Q: The target is an OsmC-like protein from Actinomycetes: MTTLSPFGVTAGAGSLRPVAGVTLPHTWTTDGIVGHPASNGAQVLHLAVAVCVLDDTFREALELGIEVTGVAATADGTFDDGWRSTGIVYTLTVDSPAAADDIARLVARVDDVAEIPQALRAGTDVRRSTGD

The starting binder is an antibody Fv, numbered sequentially along each chain: VH: QVQLQQSDAELVKPGASVKISCKASGYTFAQSLLHWAKQKPEQGLEWIGYIITINDMIKYNEKFKGKATLTADKSSSTAYMQLNSLTSEDSAVYFCKRGSYKHWGQGTTLTVSS VL: DIQMTQSPASLSVSVGETVTITCRASENIKKYLAWYQQKQGKSPQLLVYAGDYLADGVPSRFSGSGSGTQYSLKINSLQSEDFGSYYCQHSSMEGGTFGGGTRLEIK

Predicted structure:
């Protein structure tokens, strides 16, 4: 059991959707995704991870023919004295009538393909555009 | 048990239309990704398109735009593919399948003959 | 449209040999790749999904590998029941293109 830091966030959709937070439109559910907290850049960075893996769980479940009733994700991490991220850890919870082995394969597949985690693992370059 | 039951074989004349059905059971049809594929005798598989029943999102192989029309009826848990303006080139076995899932429909043989 | 090039088109081999079938995609398909076996007169059956995950009930002599644009299906110690046709498929929200197929014949 992991206690979230002040930078930790939760996102959920379907049966695992939180009651309060920021609501985001969602391709796969009519009620959308709810994520919280989202009041600073560190929380929003982690929310991008949580929302990506949550969304991809619905997409990959369609590909694998796995029924999903709801998904929740957390993402958290710490920063060093220079305010550089020292790493991000996410969790993924799936509410589903499917067998545990099928859910394990789904979660593993999501980790393999999720775009925001992959970009962060690769260390995507970020540059400020300057005129002159 | 998950099953995709397709409609019976069809023998039709050139120029006609046909509607092939794929009835799903054993899972929630409203959360389905269903692909359709064509296979001529002694030939390979050709992807026609897919439909996602959550939001009726449809994607076609460009080759089949105008030839095939994909629909789904959630109340009967049935996906449909209509083929228009049939020619002998449309004679084939047509399959429905759920995503990358191991269960395919049994196939529907279409014979277009004058 | 993503193109899938599968090779060889046919292969005649003896029981006990090791076989490799390959598929090349026209662009990176991020392991959205499945392999199927089809016996004559039957529907295709899934062997491998997501590039290298073995489907339930498939013998361990089958394996998938690859990433990016290059993917392979390997059959170790070929058995007589392995003859038939094999297909790769790029399967994602972007499409569902099949490779041209490989007919595997037992000598």
């Amino acid at each position: 059991m992991t206690t979230l830091s002040p930078f930790g966030v939760t996102a959920g959709a379907g049966s695992l959707r939180p009651v309060a937070g920021v609501t985001l439109p969602h391709t796969w559910t009519t009620d959308g995704i709810v994520g919280h907290p989202a009041s600073n850049g560190a929380q929003v960075l982690h929310l991008a991870v949580a929302v990506c893996v949550l969304d991809d769980t619905f997409r990959e479940a369609l590909e694998l023919g796995i029924e999903v009733t709801g998904v929740a994700a957390t993402a958290d991490g710490t920063f060093d004295d220079g305010w550089r991220s020292t790493g991000i850890v996410y969790t993924l919870t799936v509410d589903s009538p499917a067998a545990a082995d099928d859910i394990a394969r789904l979660v593993a597949r999501v980790d393999d393909v999720a775009e925001i985690p992959q970009a962060l693992r690769a260390g995507t370059d970020v540059r400020r555009s300057t005129g002159d | 048990q998950v099953q995709l039951q397709q409609s019976d074989a069809e023998l039709v004349k050139p120029g006609a239309s046909v509607k092939i059905s794929c009835k799903a059971s054993g899972y929630t049809f409203a959360q389905s990704l269903l692909h359709w594929a064509k296979q001529k005798p002694e030939q390979g598989l050709e992807w026609i398109g897919y439909i996602i029943t959550i939001n009726d999102m449809i994607k076609y192989n460009e080759k089949f735009k105008g030839k095939a029309t994909l629909t789904a009826d959630k109340s009967s848990s049935t996906a449909y593919m209509q083929l228009n303006s049939l020619t002998s080139e449309d004679s084939a076995v047509y399959f429905c399948k759920r995503g990358s899932y191991k269960h395919w429909g049994q196939g529907t043989t279409l014979t277009v003959s004058s | 449209d993503i193109q899938m090039t599968q090779s060889p088109a046919s292969l005649s081999v003896s029981v006990g040999e090791t076989v490799t079938i390959t598929c090349r995609a026209s662009e990176n398909i991020k392991k959205y790749l499945a392999w199927y076996q089809q016996k004559q007169g039957k529907s295709p059956q899934l062997l491998v999904y997501a590039g290298d995950y073995l489907a339930d009930g498939v013998p361990s002599r089958f394996s998938g590998s690859g990433s990016g644009t290059q993917y392979s299906l390997k059959i170790n110690s070929l058995q007589s029941e392995d003859f038939g046709s094999y297909y790769c498929q790029h399967s994602s929200m972007e499409g569902g293109t099949f490779g041209g197929g490989t007919r595997l014949e037992i000598k």

How does it sit?

A: Every structure and outcome here is computed from a modelled interface, not measured. The Fv covers the target's helix from Arg59 to Leu64 and the loop after it. The heavy chain also reaches target Trp28, while the light chain meets target Arg105 and Arg109 on another helix. Each step alters the incumbent, the best design so far.

Q: Light-chain Ser91, in CDR-L3, hydrogen-bonds to target Glu63. Would the p.Ser91Gly variant be a stronger or a weaker candidate?

A: Weaker, the prediction suggests. Glycine only grazes Glu63 and has no hydroxyl to offer its carboxylate, which probably explains the loss.

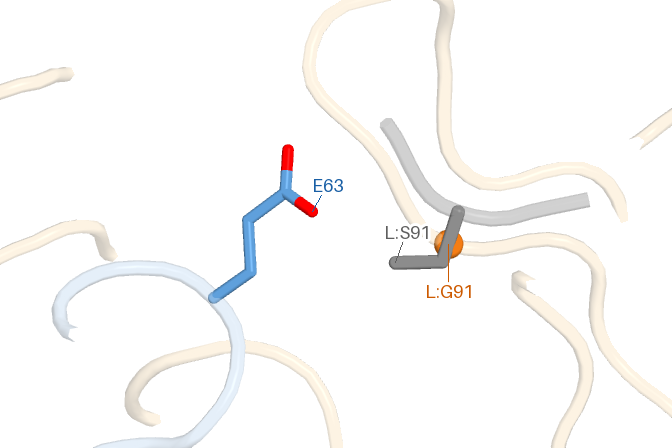
Light-chain p.Ser91Gly beside target Glu63, with the old side chain gray, the new one orange and target residues blue. Only one of the repeated predictions is pictured each time, with dashes for its possible hydrogen bonds; a bond that most other predictions lack is treated as absent in the text.

Q: Does light-chain p.Ser91Arg, replacing that same partner of Glu63, cost us anything?

A: Yes, much of the predicted binding is lost, and no reliable pose emerges. Arginine complements glutamate in charge but may be too long for this spot.

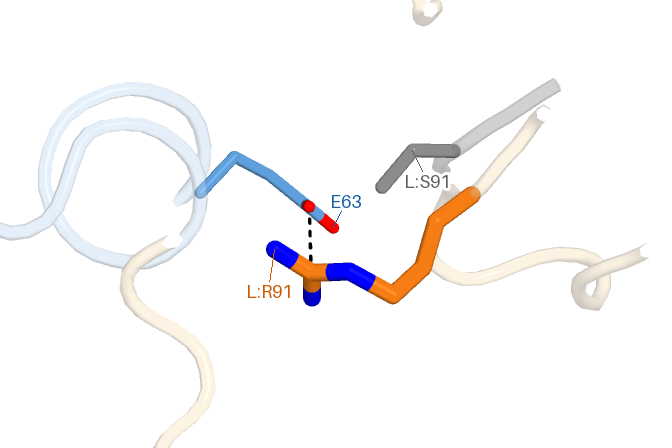
Light-chain p.Ser91Arg beside target Glu63.

Q: Heavy-chain Leu33, in CDR-H1, rests against target Leu62 and Glu63. Suppose p.Leu33Ile were present. Would the binder be poorer?

A: Yes, poorer in the model. Isoleucine keeps Leu62 but loses Glu63, probably because branching nearer the backbone changes its reach.

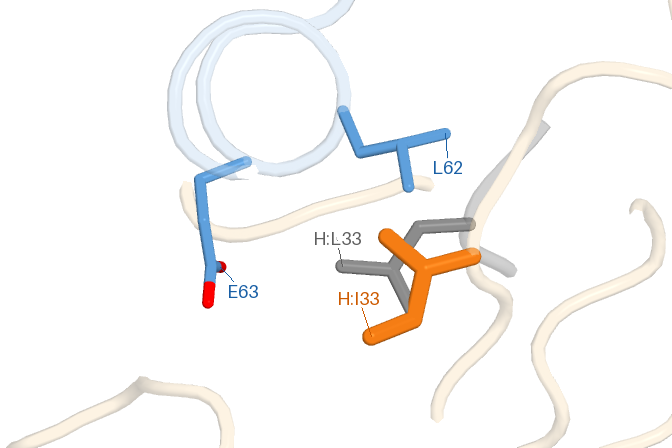
Heavy-chain p.Leu33Ile with target Leu62 and Glu63.

Q: Light-chain Ser92, in CDR-L3, just brushes target Glu63. What verdict would you give p.Ser92Gln?

A: Very unfavourable; predicted binding drops sharply. The complex has no dependable pose, and serine's faint contact doesn't explain why.

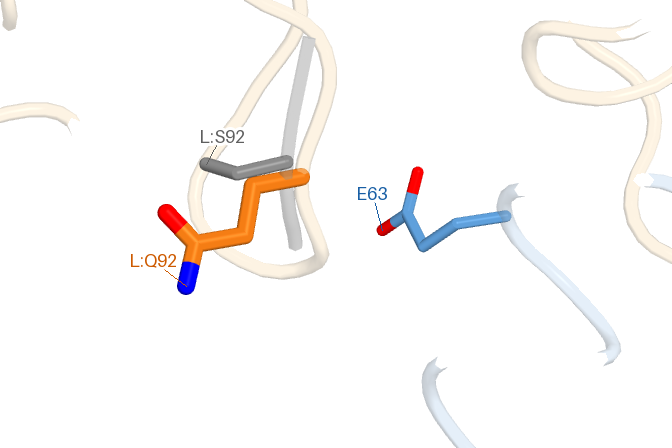
Light-chain p.Ser92Gln near target Glu63.

Q: Heavy-chain Thr28, in CDR-H1, hydrogen-bonds to target Glu67. Would p.Thr28Asn make a stronger or a weaker candidate?

A: Stronger, by prediction, and it becomes the incumbent. Asparagine keeps the bond and also lies against Glu67, so its amide seems to fit this acidic loop residue more closely.

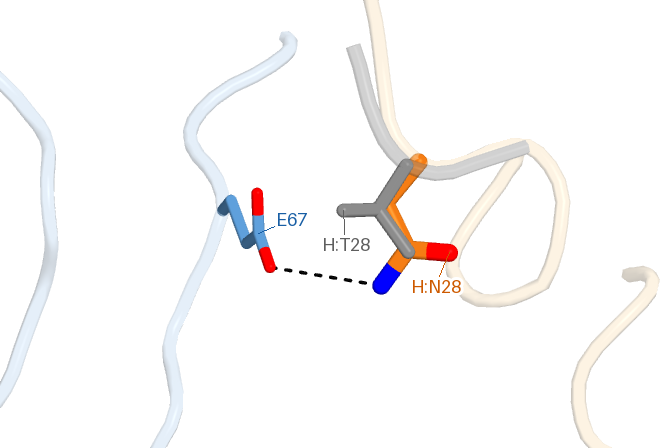
Heavy-chain p.Thr28Asn beside target Glu67.

Q: Heavy-chain Gln31, in CDR-H1, hydrogen-bonds to the backbone of target Val68. Does p.Gln31Pro cost anything?

A: Yes, the computed loss is large. Proline meets target Leu62 but cannot donate a hydrogen bond, and heavy-chain Ile54 loses Leu62. Heavy-chain Ser100 gains a bond to target Glu63's backbone, and light-chain Tyr53 reaches target Arg105, without compensating. The rigid ring may distort the loop.

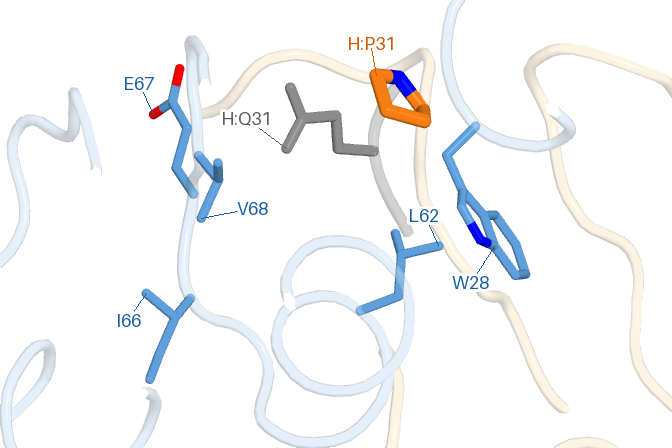
Heavy-chain p.Gln31Pro with target Trp28, Leu62, Ile66, Glu67 and Val68.

Q: Heavy-chain Ala30, in the same loop, has no lasting target contact. With p.Ala30Thr, would the binder be poorer?

A: Yes, far poorer in the prediction, with an uncertain pose. The contacts offer no explanation.

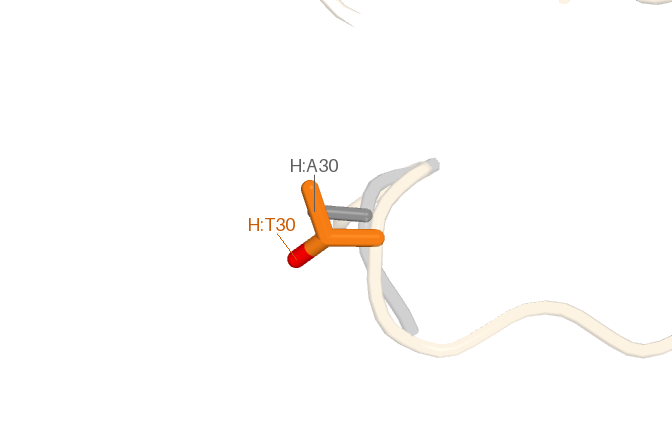
Heavy-chain p.Ala30Thr, with no target residue close enough to draw.

Q: Light-chain Leu33, in CDR-L1, also lacks a stable contact. What is your verdict on p.Leu33Phe?

A: Favourable; predicted binding goes up, and the change is kept. Phenylalanine makes no regular contact either, but light-chain Tyr53 now leans on target Arg105. The larger ring may act indirectly by shifting neighbouring loops.

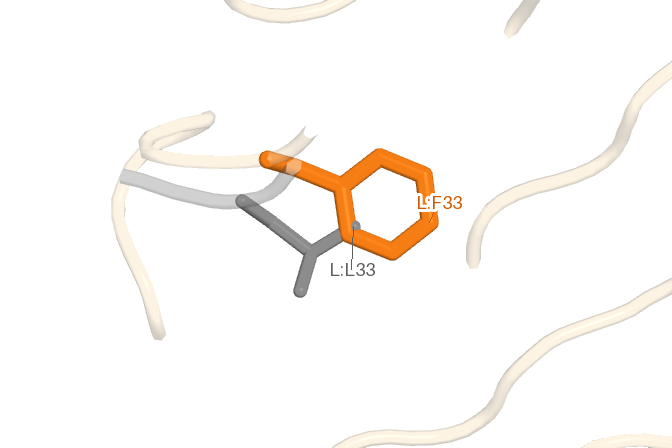
Light-chain p.Leu33Phe, with no target residue near enough to show.

Q: On this new incumbent, would heavy-chain p.Ala30Thr, still outside the contacts, be stronger or weaker?

A: Weaker, the model suggests, though the drop is milder this time. Threonine finds no lasting partner, so any harm is presumably indirect, perhaps through loop shape.

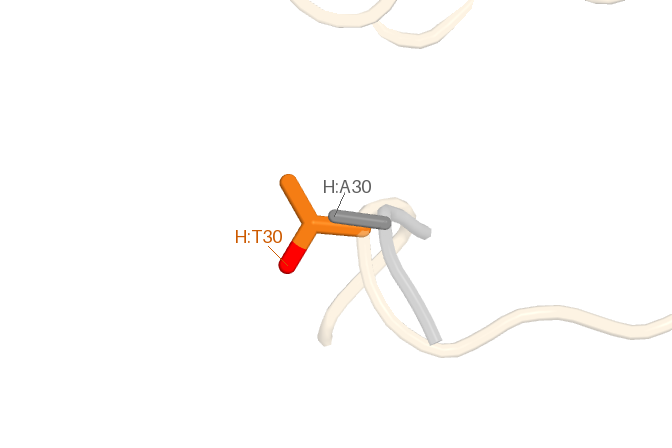
Heavy-chain p.Ala30Thr, with no target residue within drawing range.

Q: Now heavy-chain p.Ala30Thr joins light-chain p.Ser92Thr and p.Gly96Ser, both in CDR-L3. Of the old residues, only Ser92 skims the target, at Glu63. Is there a cost?

A: Yes, a large predicted one, with no trustworthy pose. Threonine at heavy-chain 30 is unfavourable alone, but the rest of the loss can't be apportioned.

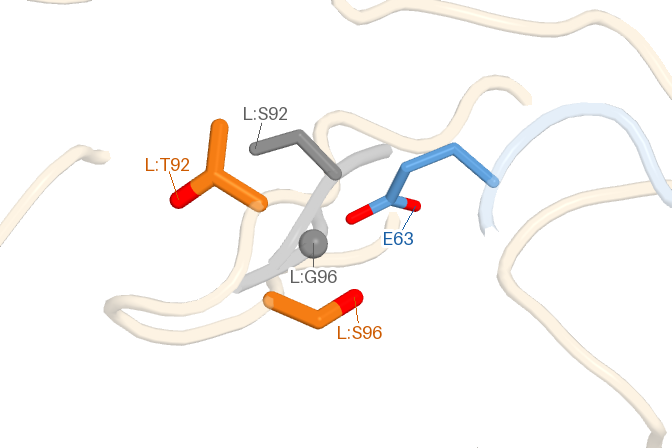
Light-chain p.Ser92Thr and p.Gly96Ser with target Glu63.

Q: Heavy-chain Ser100, in CDR-H3, now nestles against target Glu63, bonding to it backbone to backbone and through its side chain. Would p.Ser100Leu make a poorer binder?

A: Yes, a much poorer one, as modelled. Only the backbone bond survives, and light-chain Met93 loses target Trp28. Leucine lacks a hydroxyl and probably crowds the site.

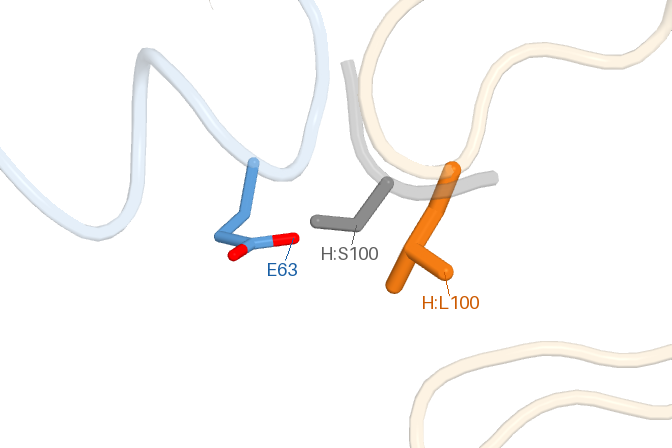
Heavy-chain p.Ser100Leu beside target Glu63.

Q: And your verdict on heavy-chain p.Ser100Ala, at that same contact with Glu63?

A: Unfavourable; computed binding goes down, though less than with leucine. Alanine keeps the backbone bond and the close fit but loses the side-chain bond, and light-chain Tyr53 leaves target Arg105. Small size seems to help, but the hydroxyl appears to matter too.

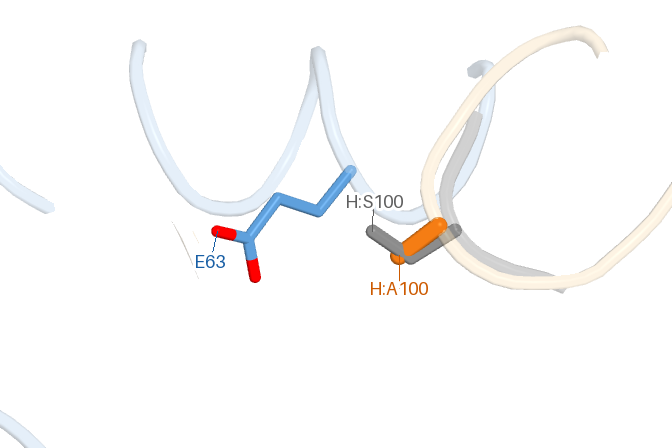
Heavy-chain p.Ser100Ala beside target Glu63.

Q: Next come heavy-chain p.Ser32Val and light-chain p.Tyr49Leu and p.Ser92Thr. Ser32, in CDR-H1, grazes target Leu62, and Ser92 grazes Glu63. Framework Tyr49 lies against target Leu64 and hydrogen-bonds to Arg105. Stronger or weaker?

A: Much weaker, by prediction, and the pose is unresolved. Leucine cannot make tyrosine's hydrogen bond, but no single change can be blamed.

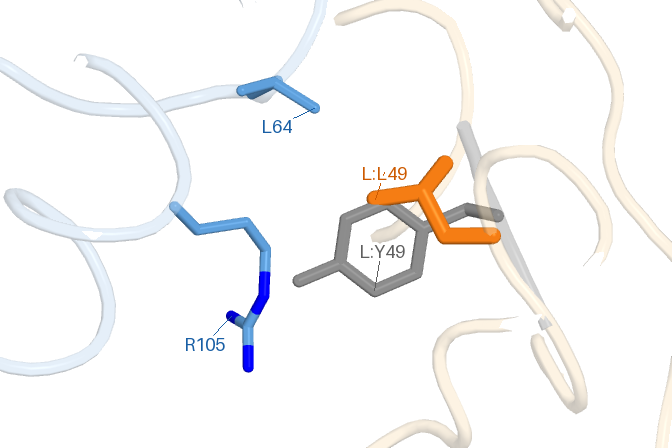
Light-chain p.Tyr49Leu with target Leu64 and Arg105.

Q: Does heavy-chain p.Ser32Tyr alone, at that faint contact with target Leu62, cost anything?

A: Yes, predicted binding falls steeply, and no convincing pose forms. There may be too little room for an aromatic ring.

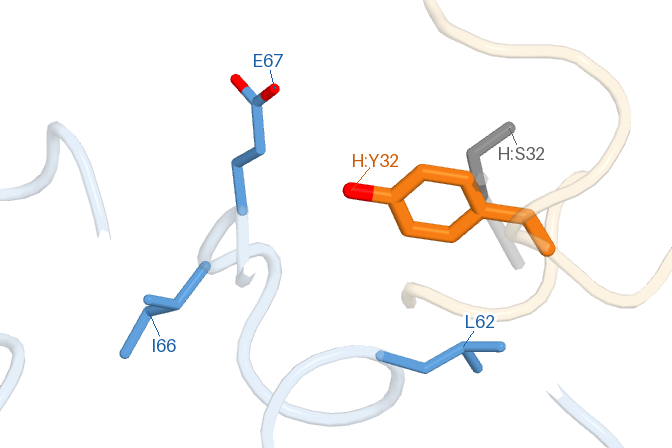
Heavy-chain p.Ser32Tyr with target Leu62, Ile66 and Glu67.

Q: Suppose heavy-chain p.Tyr101Val came with light-chain p.Tyr49Leu and p.Ser92Asp. Tyr101, in CDR-H3, and Tyr49 both touch target Leu64; Tyr49 also bonds to Arg105, and Ser92 brushes Glu63. Would the binder be poorer?

A: Yes, far poorer in the model. Valine and leucine still touch Leu64, but the Arg105 bond goes. Heavy-chain Ser100 loses its close fit to Glu63, and light-chain Met93 loses both target Leu62 and its backbone bond to Glu63. Aspartate only skims Glu63, where like charges may repel. The individual effects can't be separated.

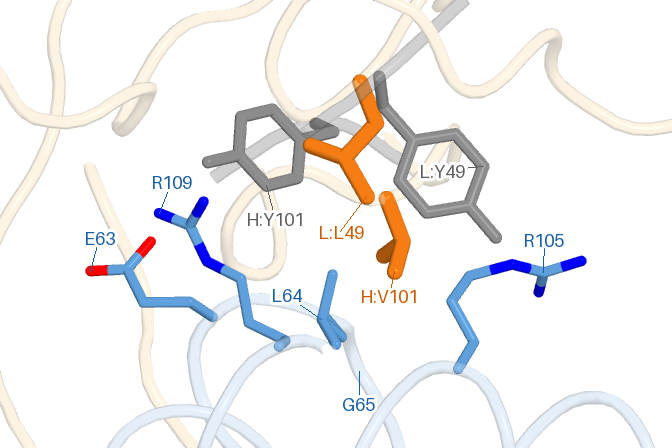
Heavy-chain p.Tyr101Val and light-chain p.Tyr49Leu with target Glu63, Leu64, Gly65, Arg105 and Arg109.

Q: What verdict would you give heavy-chain p.Gln31Lys with light-chain p.Tyr53Trp and p.Ser92Asn? Gln31 by now only grazes target Leu62 and Val68, and Ser92 grazes Glu63. Tyr53, in CDR-L2, lies against target Arg105 and bonds to its backbone.

A: Favourable; predicted binding rises, and all three enter the incumbent. Tryptophan gives up the bond but spans Leu64 and Arg105. Lysine lightly touches target Leu62, Val68 and Thr69, and asparagine still brushes Glu63. Heavy-chain Met57 regains target Trp28, while light-chain Tyr32 loses its bond to target Arg59. A broad ring plausibly suits leucine and arginine, but no change can be credited alone.

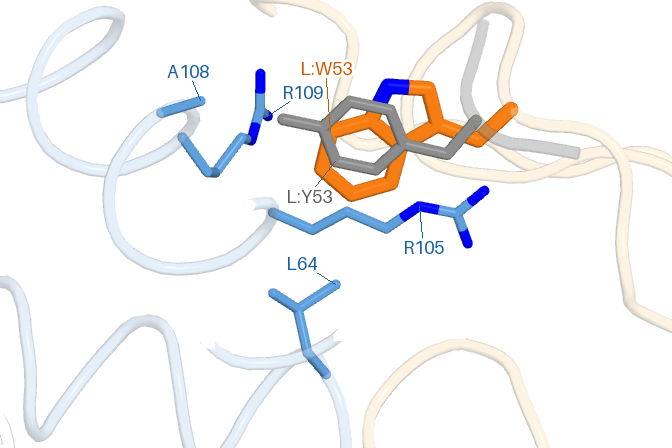
Light-chain p.Tyr53Trp with target Leu64, Arg105, Ala108 and Arg109.

Q: Heavy-chain Ser100 retains its bonds and close fit with target Glu63. Would p.Ser100His be stronger or weaker?

A: Much weaker, the prediction suggests. Only the backbone bond remains, although light-chain Tyr32 gains a bond to target Arg59 and contact with Arg109 and Val113. Histidine can donate hydrogen bonds, but is probably too bulky to replace serine here.

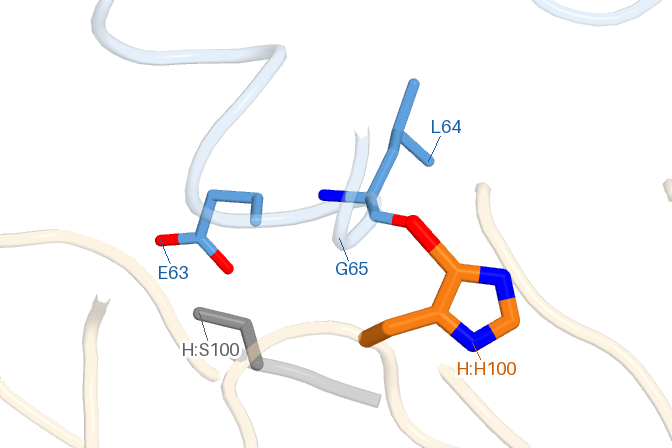
Heavy-chain p.Ser100His with target Glu63, Leu64 and Gly65, the old binder laid onto the new pose.

Q: Which design is best overall?

A: The one carrying heavy-chain p.Thr28Asn and p.Gln31Lys with light-chain p.Leu33Phe, p.Tyr53Trp and p.Ser92Asn. It is predicted to bind far better than the start, with a confidently modelled interface.

Its sequence is: VH: QVQLQQSDAELVKPGASVKISCKASGYNFAKSLLHWAKQKPEQGLEWIGYIITINDMIKYNEKFKGKATLTADKSSSTAYMQLNSLTSEDSAVYFCKRGSYKHWGQGTTLTVSS VL: DIQMTQSPASLSVSVGETVTITCRASENIKKYFAWYQQKQGKSPQLLVYAGDWLADGVPSRFSGSGSGTQYSLKINSLQSEDFGSYYCQHSNMEGGTFGGGTRLEIK

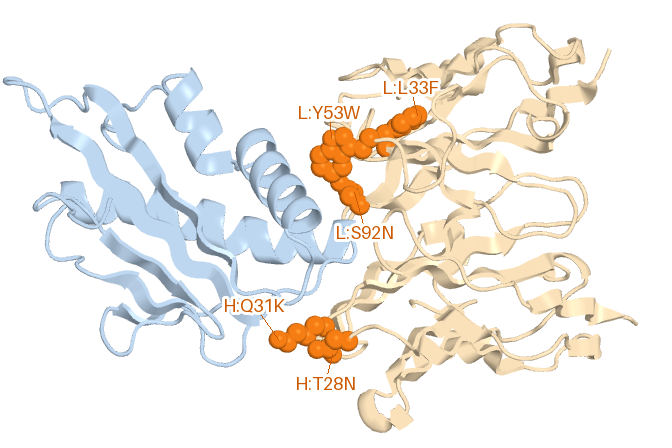
The whole final complex, with the target pale blue, the binder pale orange and side chains that differ from the start as orange spheres.

Q: What does this target want from a binder?

A: Around target Glu63, the predictions favor small hydroxyl side chains, with serine at heavy-chain 100 and light-chain 91. They favor leucine at heavy-chain 33 against Leu62 and Glu63, and asparagine at heavy-chain 28 for Glu67. Phenylalanine at light-chain 33 seems to help from behind the interface.

In the best model, aromatic rings at heavy-chain 101 and light-chain 49 and 53 surround target Leu64, with the light-chain pair also engaging Arg105. Hydrophobic heavy-chain Ile52, Ile54 and Met57 and light-chain Met93 cover target Trp28. Heavy-chain Arg98 bonds to the backbone of target Gly65, and light-chain Tyr32 to Glu60. None of these positions is tested singly.

The predictions disfavor bulk or loss of the hydroxyl at heavy-chain 100 and light-chain 91, and glutamine at light-chain 92. In CDR-H1, they disfavor threonine at 30, proline at 31, tyrosine at 32 and isoleucine at 33. Even positions with little or no target contact can prove costly to change.